The target is N-alpha-acetyltransferase 40 from an uncultured bacterium, possibly just one domain of it: MDLITVRNSTESDYQYCYRITKINMFSYFTKYWWGWKSGCFRWDFVPEETYIILKNNRRIGFYTLIEKPDFFYINNIQITPPMIGKWIGSYIMKIIEKVAFESKIDSIRLEVFKENPAKKLYDRFNYETIEDKWKSVIMEKKII

The starting antibody Fv has heavy (HC) and light (LC) chains, each numbered sequentially, and residues without these labels are the target's: VH: QVQLQQSGPELEKPGASVKISCKASGYTGTHILMNWVKQSHGKSLEWIGLIKPYDGKTSYNQKFRGKATLTVDKSSSTAYMDLLSLTSEDSAVYFCARITGAKPKKVYWGSGTPVTVSS VL: DIELTQSPAIMSASPGEKVTMTCSASSSVYLLHWYQQKSGTSPKRWIYDASILLSGVPGRFSGSGSGNSYSLTISSVEAEDDATYYCQQVGRGTSTFGSGTKVEIK

Computed backbone of the complex, before any changes:
Amino acid sequence: MDLITVRNSTESDYQYCYRITKINMFSYFTKYWWGWKSGCFRWDFVPEETYIILKNNRRIGFYTLIEKPDFFYINNIQITPPMIGKWIGSYIMKIIEKVAFESKIDSIRLEVFKENPAKKLYDRFNYETIEDKWKSVIMEKKII
Amino acid sequence: QVQLQQSGPELEKPGASVKISCKASGYTGTHILMNWVKQSHGKSLEWIGLIKPYDGKTSYNQKFRGKATLTVDKSSSTAYMDLLSLTSEDSAVYFCARITGAKPKKVYWGSGTPVTVSS
Amino acid sequence: DIELTQSPAIMSASPGEKVTMTCSASSSVYLLHWYQQKSGTSPKRWIYDASILLSGVPGRFSGSGSGNSYSLTISSVEAEDDATYYCQQVGRGTSTFGSGTKVEIK
């Protein structure tokens, strides 16, 4: 496997994170959330909570991980479209779970649209639905 | 920028107790793991235990149960380790080391507190 | 508790040589890190999760392994690599450091 590294984001990563999120999520937001709203993404982008995934010094994706008292919340995971289907999602999930394990956090939570193929990734990682929100679900994995 | 200030060197007699401090500066966040590590002169690192300052939960190496007690003062952002019933085998440098929540790849170390136990 | 045994305890190398050291665990470990400690200083986390280099770690360093057998390799040592290297396992409730490998550069 080529060199994979992870770093914190900075403000200079905003446009990258915005662009790949829009590309990957536009259809879901149009269908279920009354459209894509770029201003909401700007407000939600917090560099200190966002991590860039690089392959051979090129950005291939990112994740945003928010610390709550009893769990970590995956606010966003995005993979650059050409890299989708190359096991990068599984690699990111393994990183997040090891981070939670060392941090002694009880669980990891996320929200995913029911129709999003990413839900199958979370199912394979033994995430379980804890709340059904009509078009999306909240899923949780206990880290013992 | 996170910096850890440890209390200065200690010279004690056998049977005494000592309290070592580790004060964080520039800290903001809810998930900190403060680890404590012993290093005797010319020897390897020994993990003593950790404390989670948010809720005070601790975990100890079995070897150090009854020897070390970890506490935290949230108002001053200071972690403490009490070493009890000192013997010459407790002579070492004691480090605090901080893992910050979602950033466990980077560990911030204190400069170390030498403790010397002499008869 | 999981014991970590490092080999060799001490080694010497000349600049440009390849150096490999090992960390063996008494049982399988989930999360293993490497640390570098120079004389008179605090340790620094060097390699995360067996193989991921920390920021600022030179590319001549690499790590590998899984289960109960891990190694750290320096492809071409430099004078600044003179240090002691420790492995650390992180378990569910406790953690263990290895015995250390001291690398001396001639």
């Amino acid at each position: 496997m080529d060199l994979i590294t992870v770093r914190n984001s900075t403000e200079s990563d905003y446009q990258y994170c915005y662009r790949i999120t829009k590309i990957n999520m536009f259809s879901y937001f149009t269908k279920y959330w009354w459209g894509w709203k770029s201003g909401c993404f700007r407000w939600d982008f917090v560099p200190e909570e966002t991590y860039i995934i690089l392959k051979n010094n090129r950005r291939i994706g990112f994740y945003t991980l928010i610390e709550k008292p009893d769990f970590f919340y995956i606010n966003n995971i995005q993979i650059t479209p050409p890299m989708i289907g190359k096991w990068i999602g599984s690699y990111i999930m393994k990183i997040i779970e090891k981070v939670a394990f060392e941090s002694k956090i009880d669980s990891i939570r996320l929200e995913v649209f029911k129709e999003n193929p990413a839900k199958k990734l979370y199912d394979r990682f033994n995430y379980e639905t804890i709340e059904d929100k009509w078009k999306s679900v909240i899923m949780e994995k206990k880290i013992i | 920028q996170v910096q850890l200030q440890q209390s200065g060197p200690e010279l004690e007699k056998p049977g005494a107790s000592v309290k070592i401090s580790c004060k964080a500066s520039g800290y903001t966040g809810t998930h900190i793991l403060m680890n404590w590590v012993k290093q005797s002169h010319g020897k390897s690192l020994e993990w003593i235990g950790l404390i989670k300052p948010y809720d005070g939960k601790t975990s100890y190496n079995q070897k150090f149960r009854g020897k070390a007690t970890l506490t935290v003062d949230k108002s001053s952002s200071t972690a403490y380790m009490d070493l009890l019933s000192l013997t010459s085998e407790d002579s070492a440098v004691y480090f605090c080391a901080r893992i910050t929540g979602a950033k466990p790849k980077k560990v911030y170390w204190g400069s170390g507190t030498p403790v010397t136990v002499s008869s | 508790d999981i014991e970590l045994t490092q080999s060799p305890a001490i080694m010497s190398a000349s600049p440009g040589e390849k150096v490999t050291m090992t960390c063996s665990a008494s049982s399988s470990v989930y999360l293993l890190h490497w640390y570098q400690q120079k004389s008179g200083t605090s340790p620094k986390r060097w390699i995360y999760d067996a193989s991921i280099l920390l920021s600022g770690v030179p590319g001549r360093f690499s790590g590998s392994g899984s289960g109960n057998s891990y190694s750290l390799t320096i492809s071409s040592v430099e004078a600044e690599d003179d240090a002691t290297y420790y492995c650390q396992q992180v378990g569910r409730g406790t953690s263990t450091f290895g015995s250390g490998t001291k690398v001396e550069i001639k």

All structures and effects on binding described here are computed predictions, not measurements.

Q: Round 1 puts serine in place of HC Gly29, isoleucine in place of HC Thr30, alanine in place of HC Pro104 and threonine in place of LC Gly93. What happens?

A: Predicted binding is stronger, and this design becomes the incumbent. In CDR-H1, HC Ser29 supplies a hydrogen bond to Glu67, while HC Ile30 lies against Glu67, Lys68 and Pro69, where threonine only grazed Glu67. The other mutations make little contact, so CDR-H1 probably explains the gain, though no mutation is tested alone.

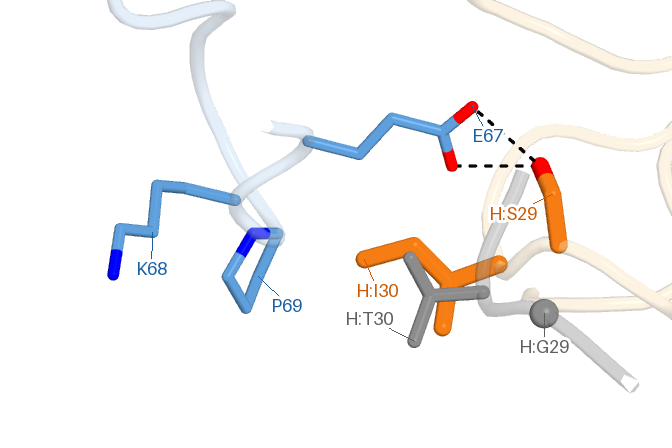
HC Ile30 and HC Ser29 appear with Glu67, Lys68 and Pro69, with old side chains gray, new ones orange and target residues blue. In every panel, a dashed line is a polar contact in that particular model; the discussion ignores those that don't recur across predictions.

Q: How does round 2 fare, with isoleucine in place of LC Tyr30, glutamate in place of LC Asp49, leucine in place of LC Ile52 and lysine in place of LC Arg92?

A: It ranks worse. LC Glu49 preserves the salt bridge to Lys98, but LC Ile30 loses tyrosine's contacts with that residue. LC Leu52 lets go of Ile95, and LC Lys92 misses Ile144. Even conservative swaps appear to loosen the fit.

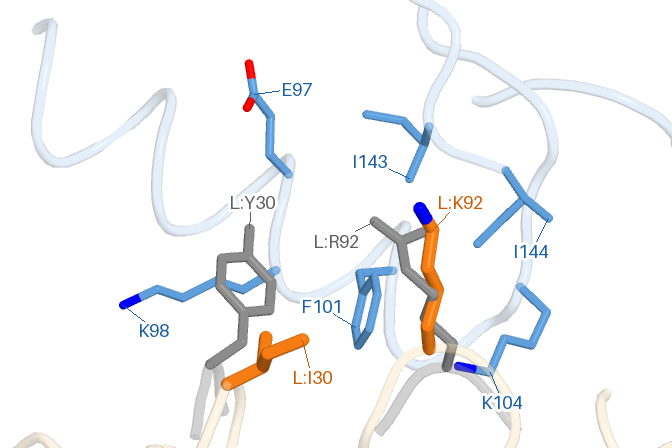
LC Lys92 and LC Ile30 are shown with Lys98, Phe101, Lys104 and Ile144.

Q: What comes of phenylalanine in place of HC Ala102 and tyrosine in place of LC Gly91 in round 3?

A: The calculation strongly disfavors the pair and cannot place the antibody reliably. In the incumbent, HC Ala102 of CDR-H3 nestles against Leu65, Glu67 and Phe72, and the backbone of LC Gly91 in CDR-L3 hydrogen-bonds to Lys104. A ring may be too bulky at either site.

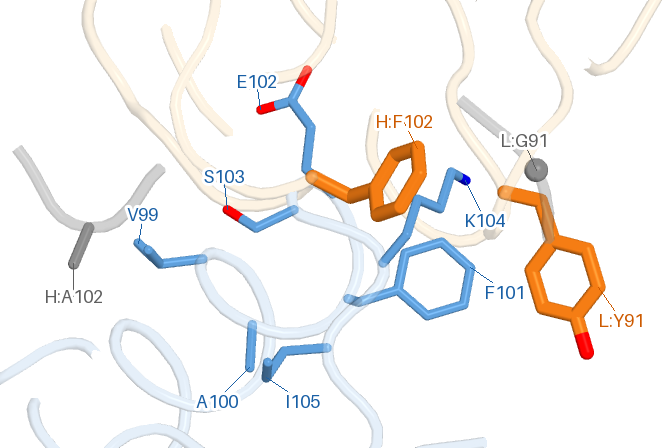
HC Phe102 and LC Tyr91, overlaid on the earlier pose, are drawn with target residues Val99 through Ile105.

Q: Round 4 tries arginine in place of HC Ser29, glycine in place of HC Ile30, tyrosine in place of HC Gly101 and leucine in place of LC Tyr48. What is the effect?

A: Predicted binding is much weaker. HC Arg29 finds a salt bridge to Glu49, and HC Tyr101 reaches Leu65, Glu67 and Phe72. However, their former hydrogen bonds to Glu67 and Ser103 vanish, as do the HC Ile30 contacts and the framework bond from LC Tyr48 to the Val99 backbone. The new contacts seem a poor trade.

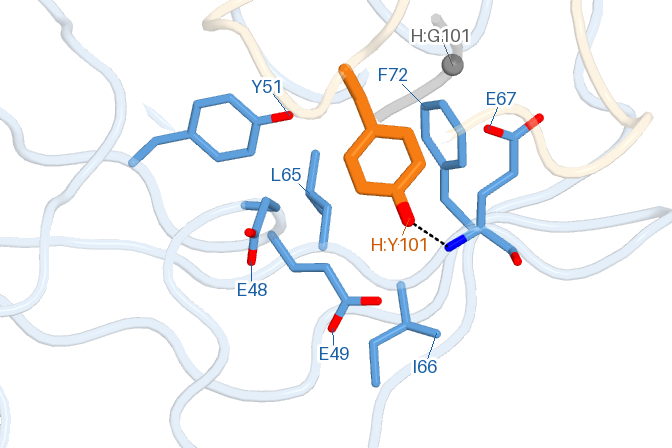
HC Tyr101 is shown with Leu65, Glu67 and Phe72, with the old binder overlaid on the new pose.

Q: And round 5, with glutamate in place of HC Leu33 and arginine in place of HC Ala102?

A: This is predicted to be highly deleterious, and no dependable binding arrangement emerges. HC Leu33 had rested against Ser103 and Lys104. Burying a charge there could be costly, as could forcing long, charged arginine into alanine's largely hydrophobic niche.

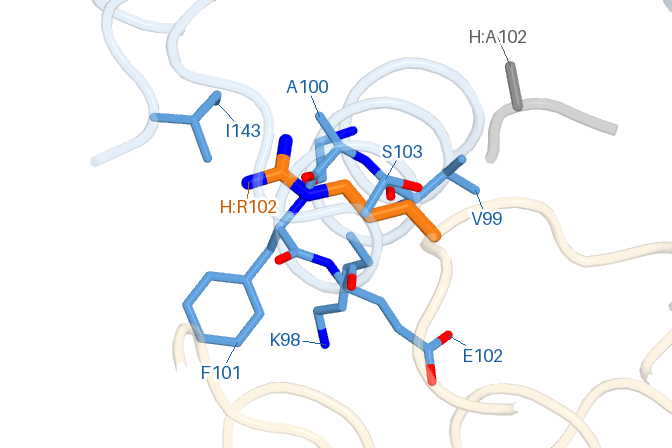
HC Arg102, overlaid on the earlier pose, appears with target residues Glu97 through Ser103.

Q: What follows in round 6 from asparagine in place of HC His31 and isoleucine in place of HC Lys105?

A: The calculation favors the pair, and both are carried forward. HC Asn31 gives up contact with Pro69 and Phe72, but keeps a hydrogen bond to the Lys68 backbone and adds one to Glu67. In CDR-H3, HC Ile105 exchanges lysine's hydrogen bond to Tyr63 for contact with Val6 and Val99, plausibly a good hydrophobic match. The LC Leu53 backbone also pairs with that of Ile4.

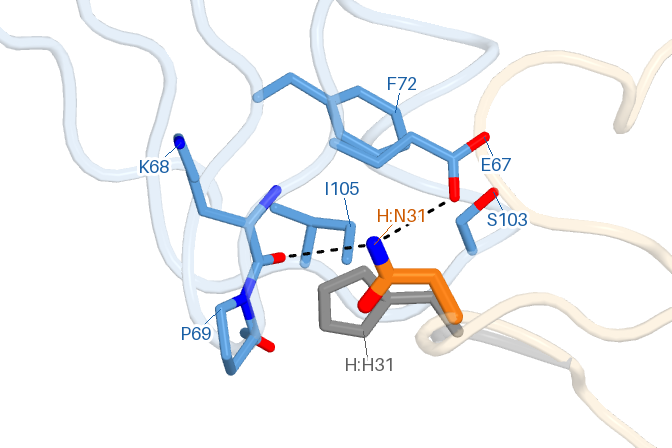
HC Asn31 is drawn with Glu67, Lys68, Pro69, Phe72 and Ile105.

Q: Round 7 has glutamate in place of HC Ile30, valine in place of HC Ile105, tyrosine in place of LC His33 and alanine in place of LC Ser51. Where does it rank?

A: It ranks far worse. HC Glu30 loses most of isoleucine's hold on Lys68 and Pro69, and the shorter HC Val105 leaves Val6 and Val99. LC Tyr33 still hydrogen-bonds to Glu102, and LC Ser51 had little contact to lose. Reduced hydrophobic contact is a likely cause, along with lost backbone bonds to Lys98 and Ile4.

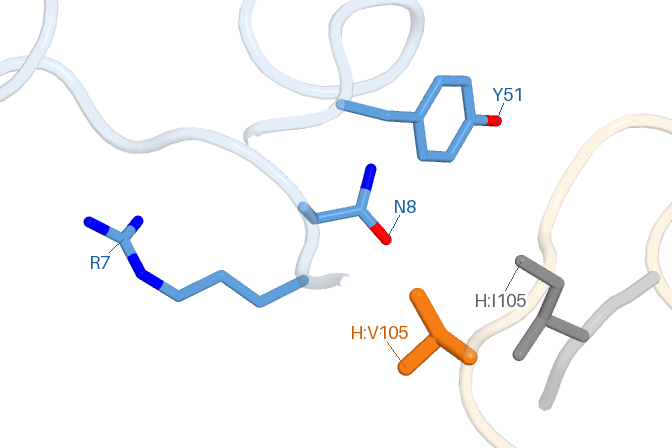
HC Val105 is shown with Arg7, Asn8 and Tyr51, with the old binder overlaid on the new pose.

Q: What about round 8, with threonine in place of HC Ile99, phenylalanine in place of LC Tyr30, glutamate in place of LC Leu31 and glutamine in place of LC Leu53?

A: Predicted binding weakens sharply. LC Glu31 brings a negative charge beside Glu102, where leucine had fitted, and LC His33 loses its hydrogen bond to that residue. Repulsion is the leading suspect, although HC Thr99 also withdraws from Glu102 and LC Gln53 from Leu3. LC Phe30 retains tyrosine's contacts.

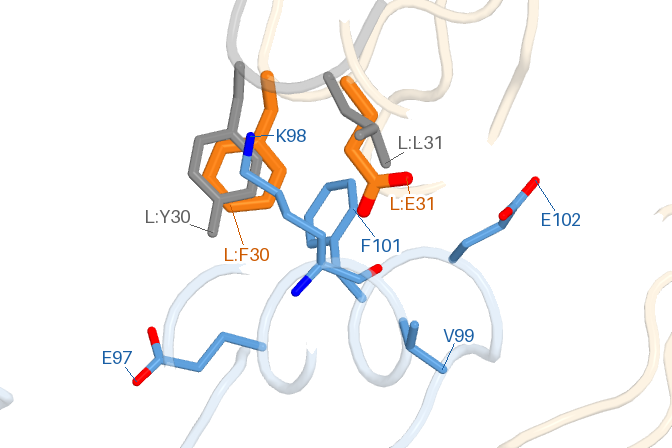
LC Glu31 and LC Phe30 appear with Lys98, Phe101 and Glu102.

Q: How do lysine in place of HC Tyr54 and aspartate in place of HC Thr100 perform in round 9?

A: They are predicted to be beneficial and join the incumbent. In CDR-H2, tyrosine merely leaned on Pro69, whereas HC Lys54 hydrogen-bonds to its backbone and forms a salt bridge with Asp70. HC Ile30 also gains a backbone bond to Glu67. HC Asp100, like threonine, only brushes Glu67, so the charge pairing is the likelier contributor.

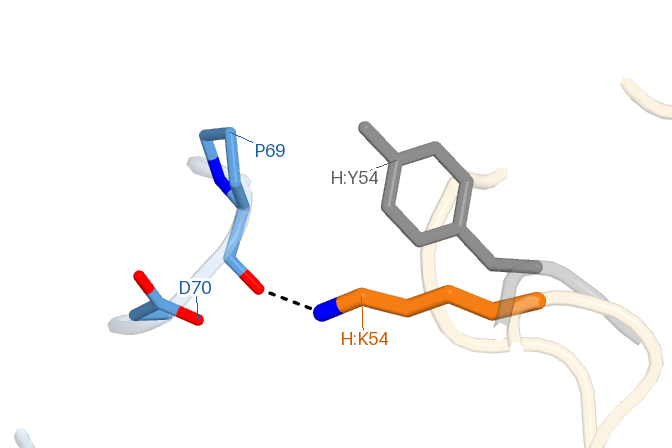
HC Lys54 is drawn with Pro69 and Asp70.

Q: Round 10 puts aspartate in place of HC Asn31 and leucine in place of LC Tyr30. What is the result?

A: The design ranks worse. HC Asn31 touches the target only lightly in this incumbent, but aspartate adds negative charge near Glu67, and backbone bonds from HC Ile30 and HC Gly101 disappear. LC Leu30, like isoleucine earlier, keeps Phe101 but loses Lys98, suggesting that a ring spans the two best.

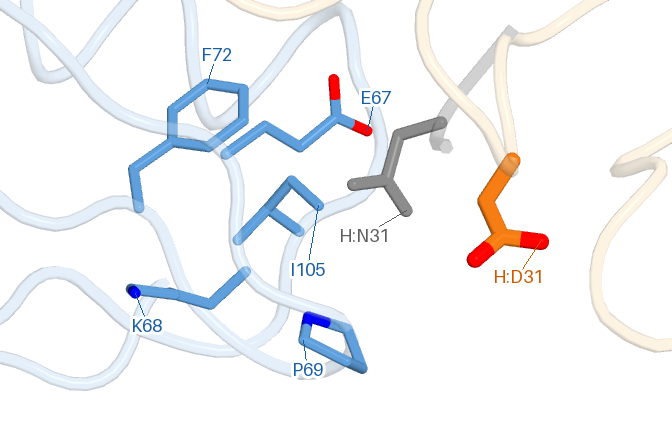
HC Asp31 is shown with Glu67, Lys68, Pro69, Phe72 and Ile105.

Q: What does round 11 yield, with phenylalanine in place of LC Ser55 and tyrosine in place of LC Gly91?

A: The pair is predicted to be neutral, and the incumbent stays. LC Phe55 gains contact with Arg7, while LC Tyr91 loses the backbone bond to Lys104, so the effects may cancel. Tolerance of this tyrosine points to HC Phe102 as the problem in round 3, though the surrounding sequence differs.

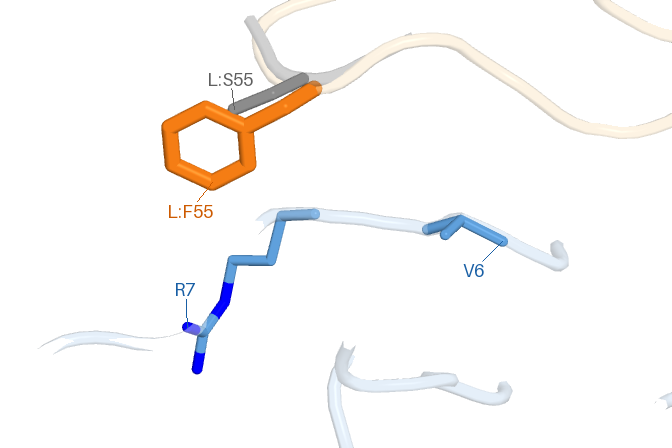
LC Phe55 appears with Val6 and Arg7.

Q: In round 12, what is the effect of tyrosine in place of HC Leu50 and tryptophan in place of LC Ile52?

A: The calculation disfavors them. HC Tyr50 makes fuller contact with Lys104, and LC Trp52 covers much the same hydrophobic patch as isoleucine, including Val6, Tyr91 and Ile95. Yet LC Leu53 loses its backbone pairing with Ile4, and HC contacts with Lys68 and Ser103 lapse. The larger rings may nudge their neighbors away.

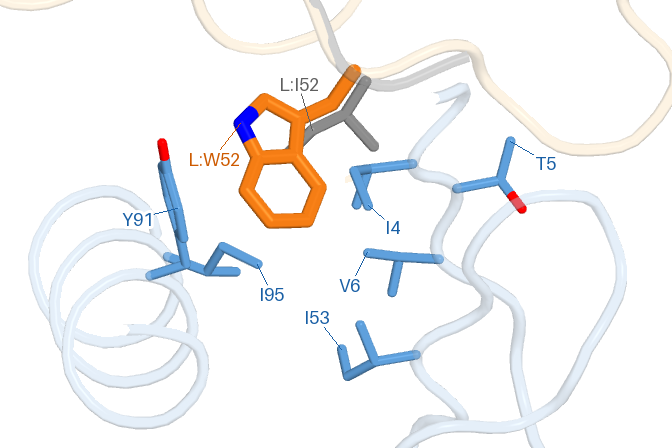
LC Trp52 is drawn with Ile4, Val6, Tyr91 and Ile95.

Q: Round 13 brings tyrosine in place of HC Lys54, glutamate in place of HC Asp100, valine in place of LC Leu31 and threonine in place of LC Arg92. How does it do?

A: Predicted binding is far weaker, and the antibody shifts on the target. None of the mutated residues holds a lasting contact. The Asp70 salt bridge is gone, as are LC contacts with Lys98, Phe101, Glu102, Lys104 and Ile144. So broad a change cannot be traced to one mutation.

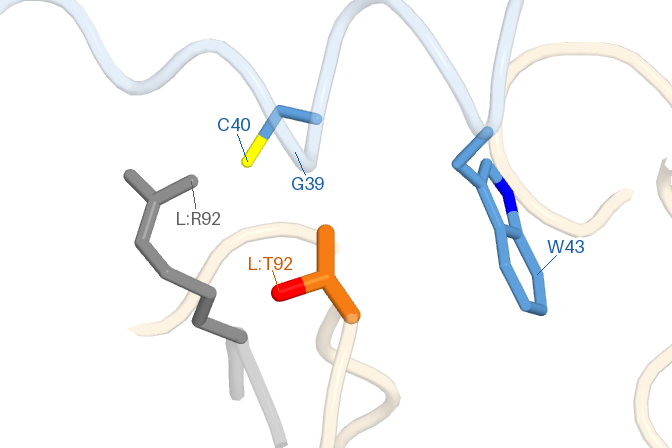
LC Thr92 is shown with Gly39, Cys40 and Trp43, with the old binder overlaid on the new pose.

Q: What happens in round 14, with glutamine in place of HC Ile105 and alanine in place of LC Arg92?

A: Predicted binding is essentially unchanged, so neither is kept. HC Gln105 loses Val99 but still reaches Val6 and hydrogen-bonds to Tyr63, which may compensate. LC Ala92 loses Ile144 while retaining Phe101 and the backbone bond to Lys104, so arginine's long side chain seems dispensable.

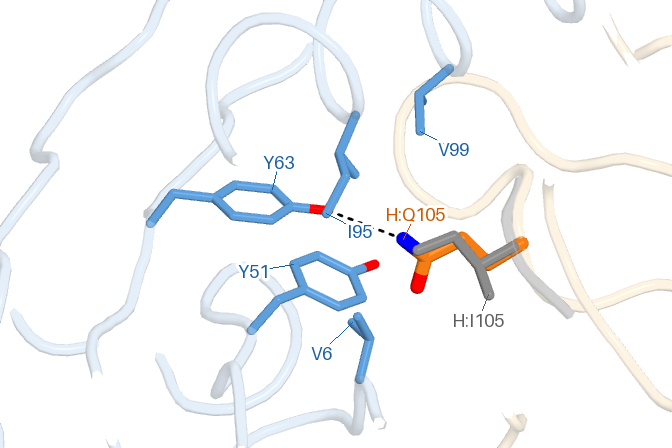
HC Gln105 appears with Val6, Tyr63 and Val99.

Q: How does round 15 turn out, with threonine in place of HC Ile99 and glutamine in place of HC Lys106?

A: It ranks about level, leaving the incumbent standing. HC Thr99 again loosens contact with Glu102, HC Gln106 loses a glancing touch on Asn8, and HC Asn31 settles against Phe72. The threonine alone is therefore unlikely to explain round 8.

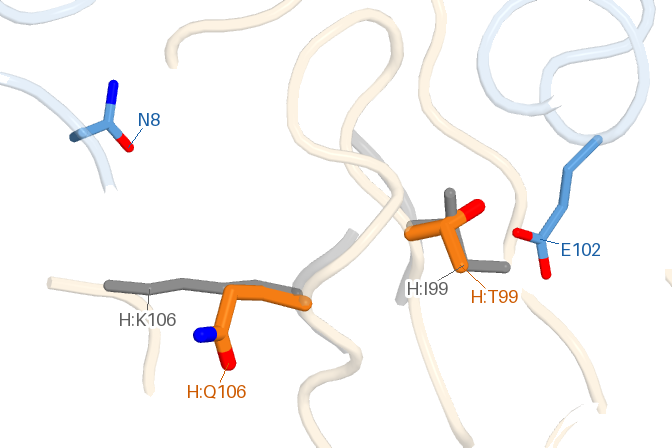
HC Thr99 and HC Gln106 are drawn with Asn8 and Glu102.

The best design comes from round 9 and combines the mutations of rounds 1, 6 and 9. It ranks far better than the start, with a confidently predicted interface: VH: QVQLQQSGPELEKPGASVKISCKASGYTSINILMNWVKQSHGKSLEWIGLIKPKDGKTSYNQKFRGKATLTVDKSSSTAYMDLLSLTSEDSAVYFCARIDGAKAIKVYWGSGTPVTVSS VL: DIELTQSPAIMSASPGEKVTMTCSASSSVYLLHWYQQKSGTSPKRWIYDASILLSGVPGRFSGSGSGNSYSLTISSVEAEDDATYYCQQVGRTTSTFGSGTKVEIK

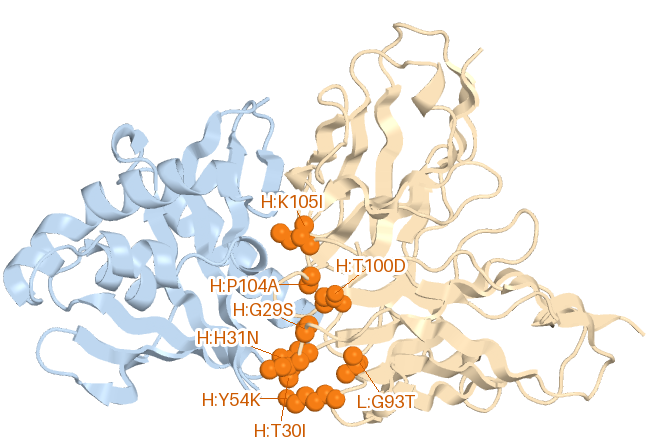
The final complex shows the target in pale blue, the binder in pale orange and side chains that differ from the start as orange spheres.

The predictions favor complementary charges on this target: HC Lys54 for Asp70, LC Asp49 for Lys98, and LC Arg45 for Glu102, supported by a hydrogen bond from LC His33. Along Glu67 to Pro69, they favor a small hydrogen-bond donor at HC 29 and a hydrophobic side chain at HC 30.

Shape matters too. The preferred pattern has alanine at HC 102 against Leu65 and Phe72, an aromatic ring at LC 30 across Lys98 and Phe101, leucine at HC 33 and LC 31, and isoleucine at LC 52 against Tyr91 and Ile95. HC 105 appears to need enough reach for Val6, which isoleucine or glutamine provides, while HC 99 and LC 92 allow some latitude.

The calculations argue against bulk at HC 102, acidic residues at HC 30, HC 31, HC 33 or LC 31, and larger rings that disturb backbone bonds such as the one between LC Leu53 and Ile4. Because every round combines mutations, these preferences at individual positions remain inferences.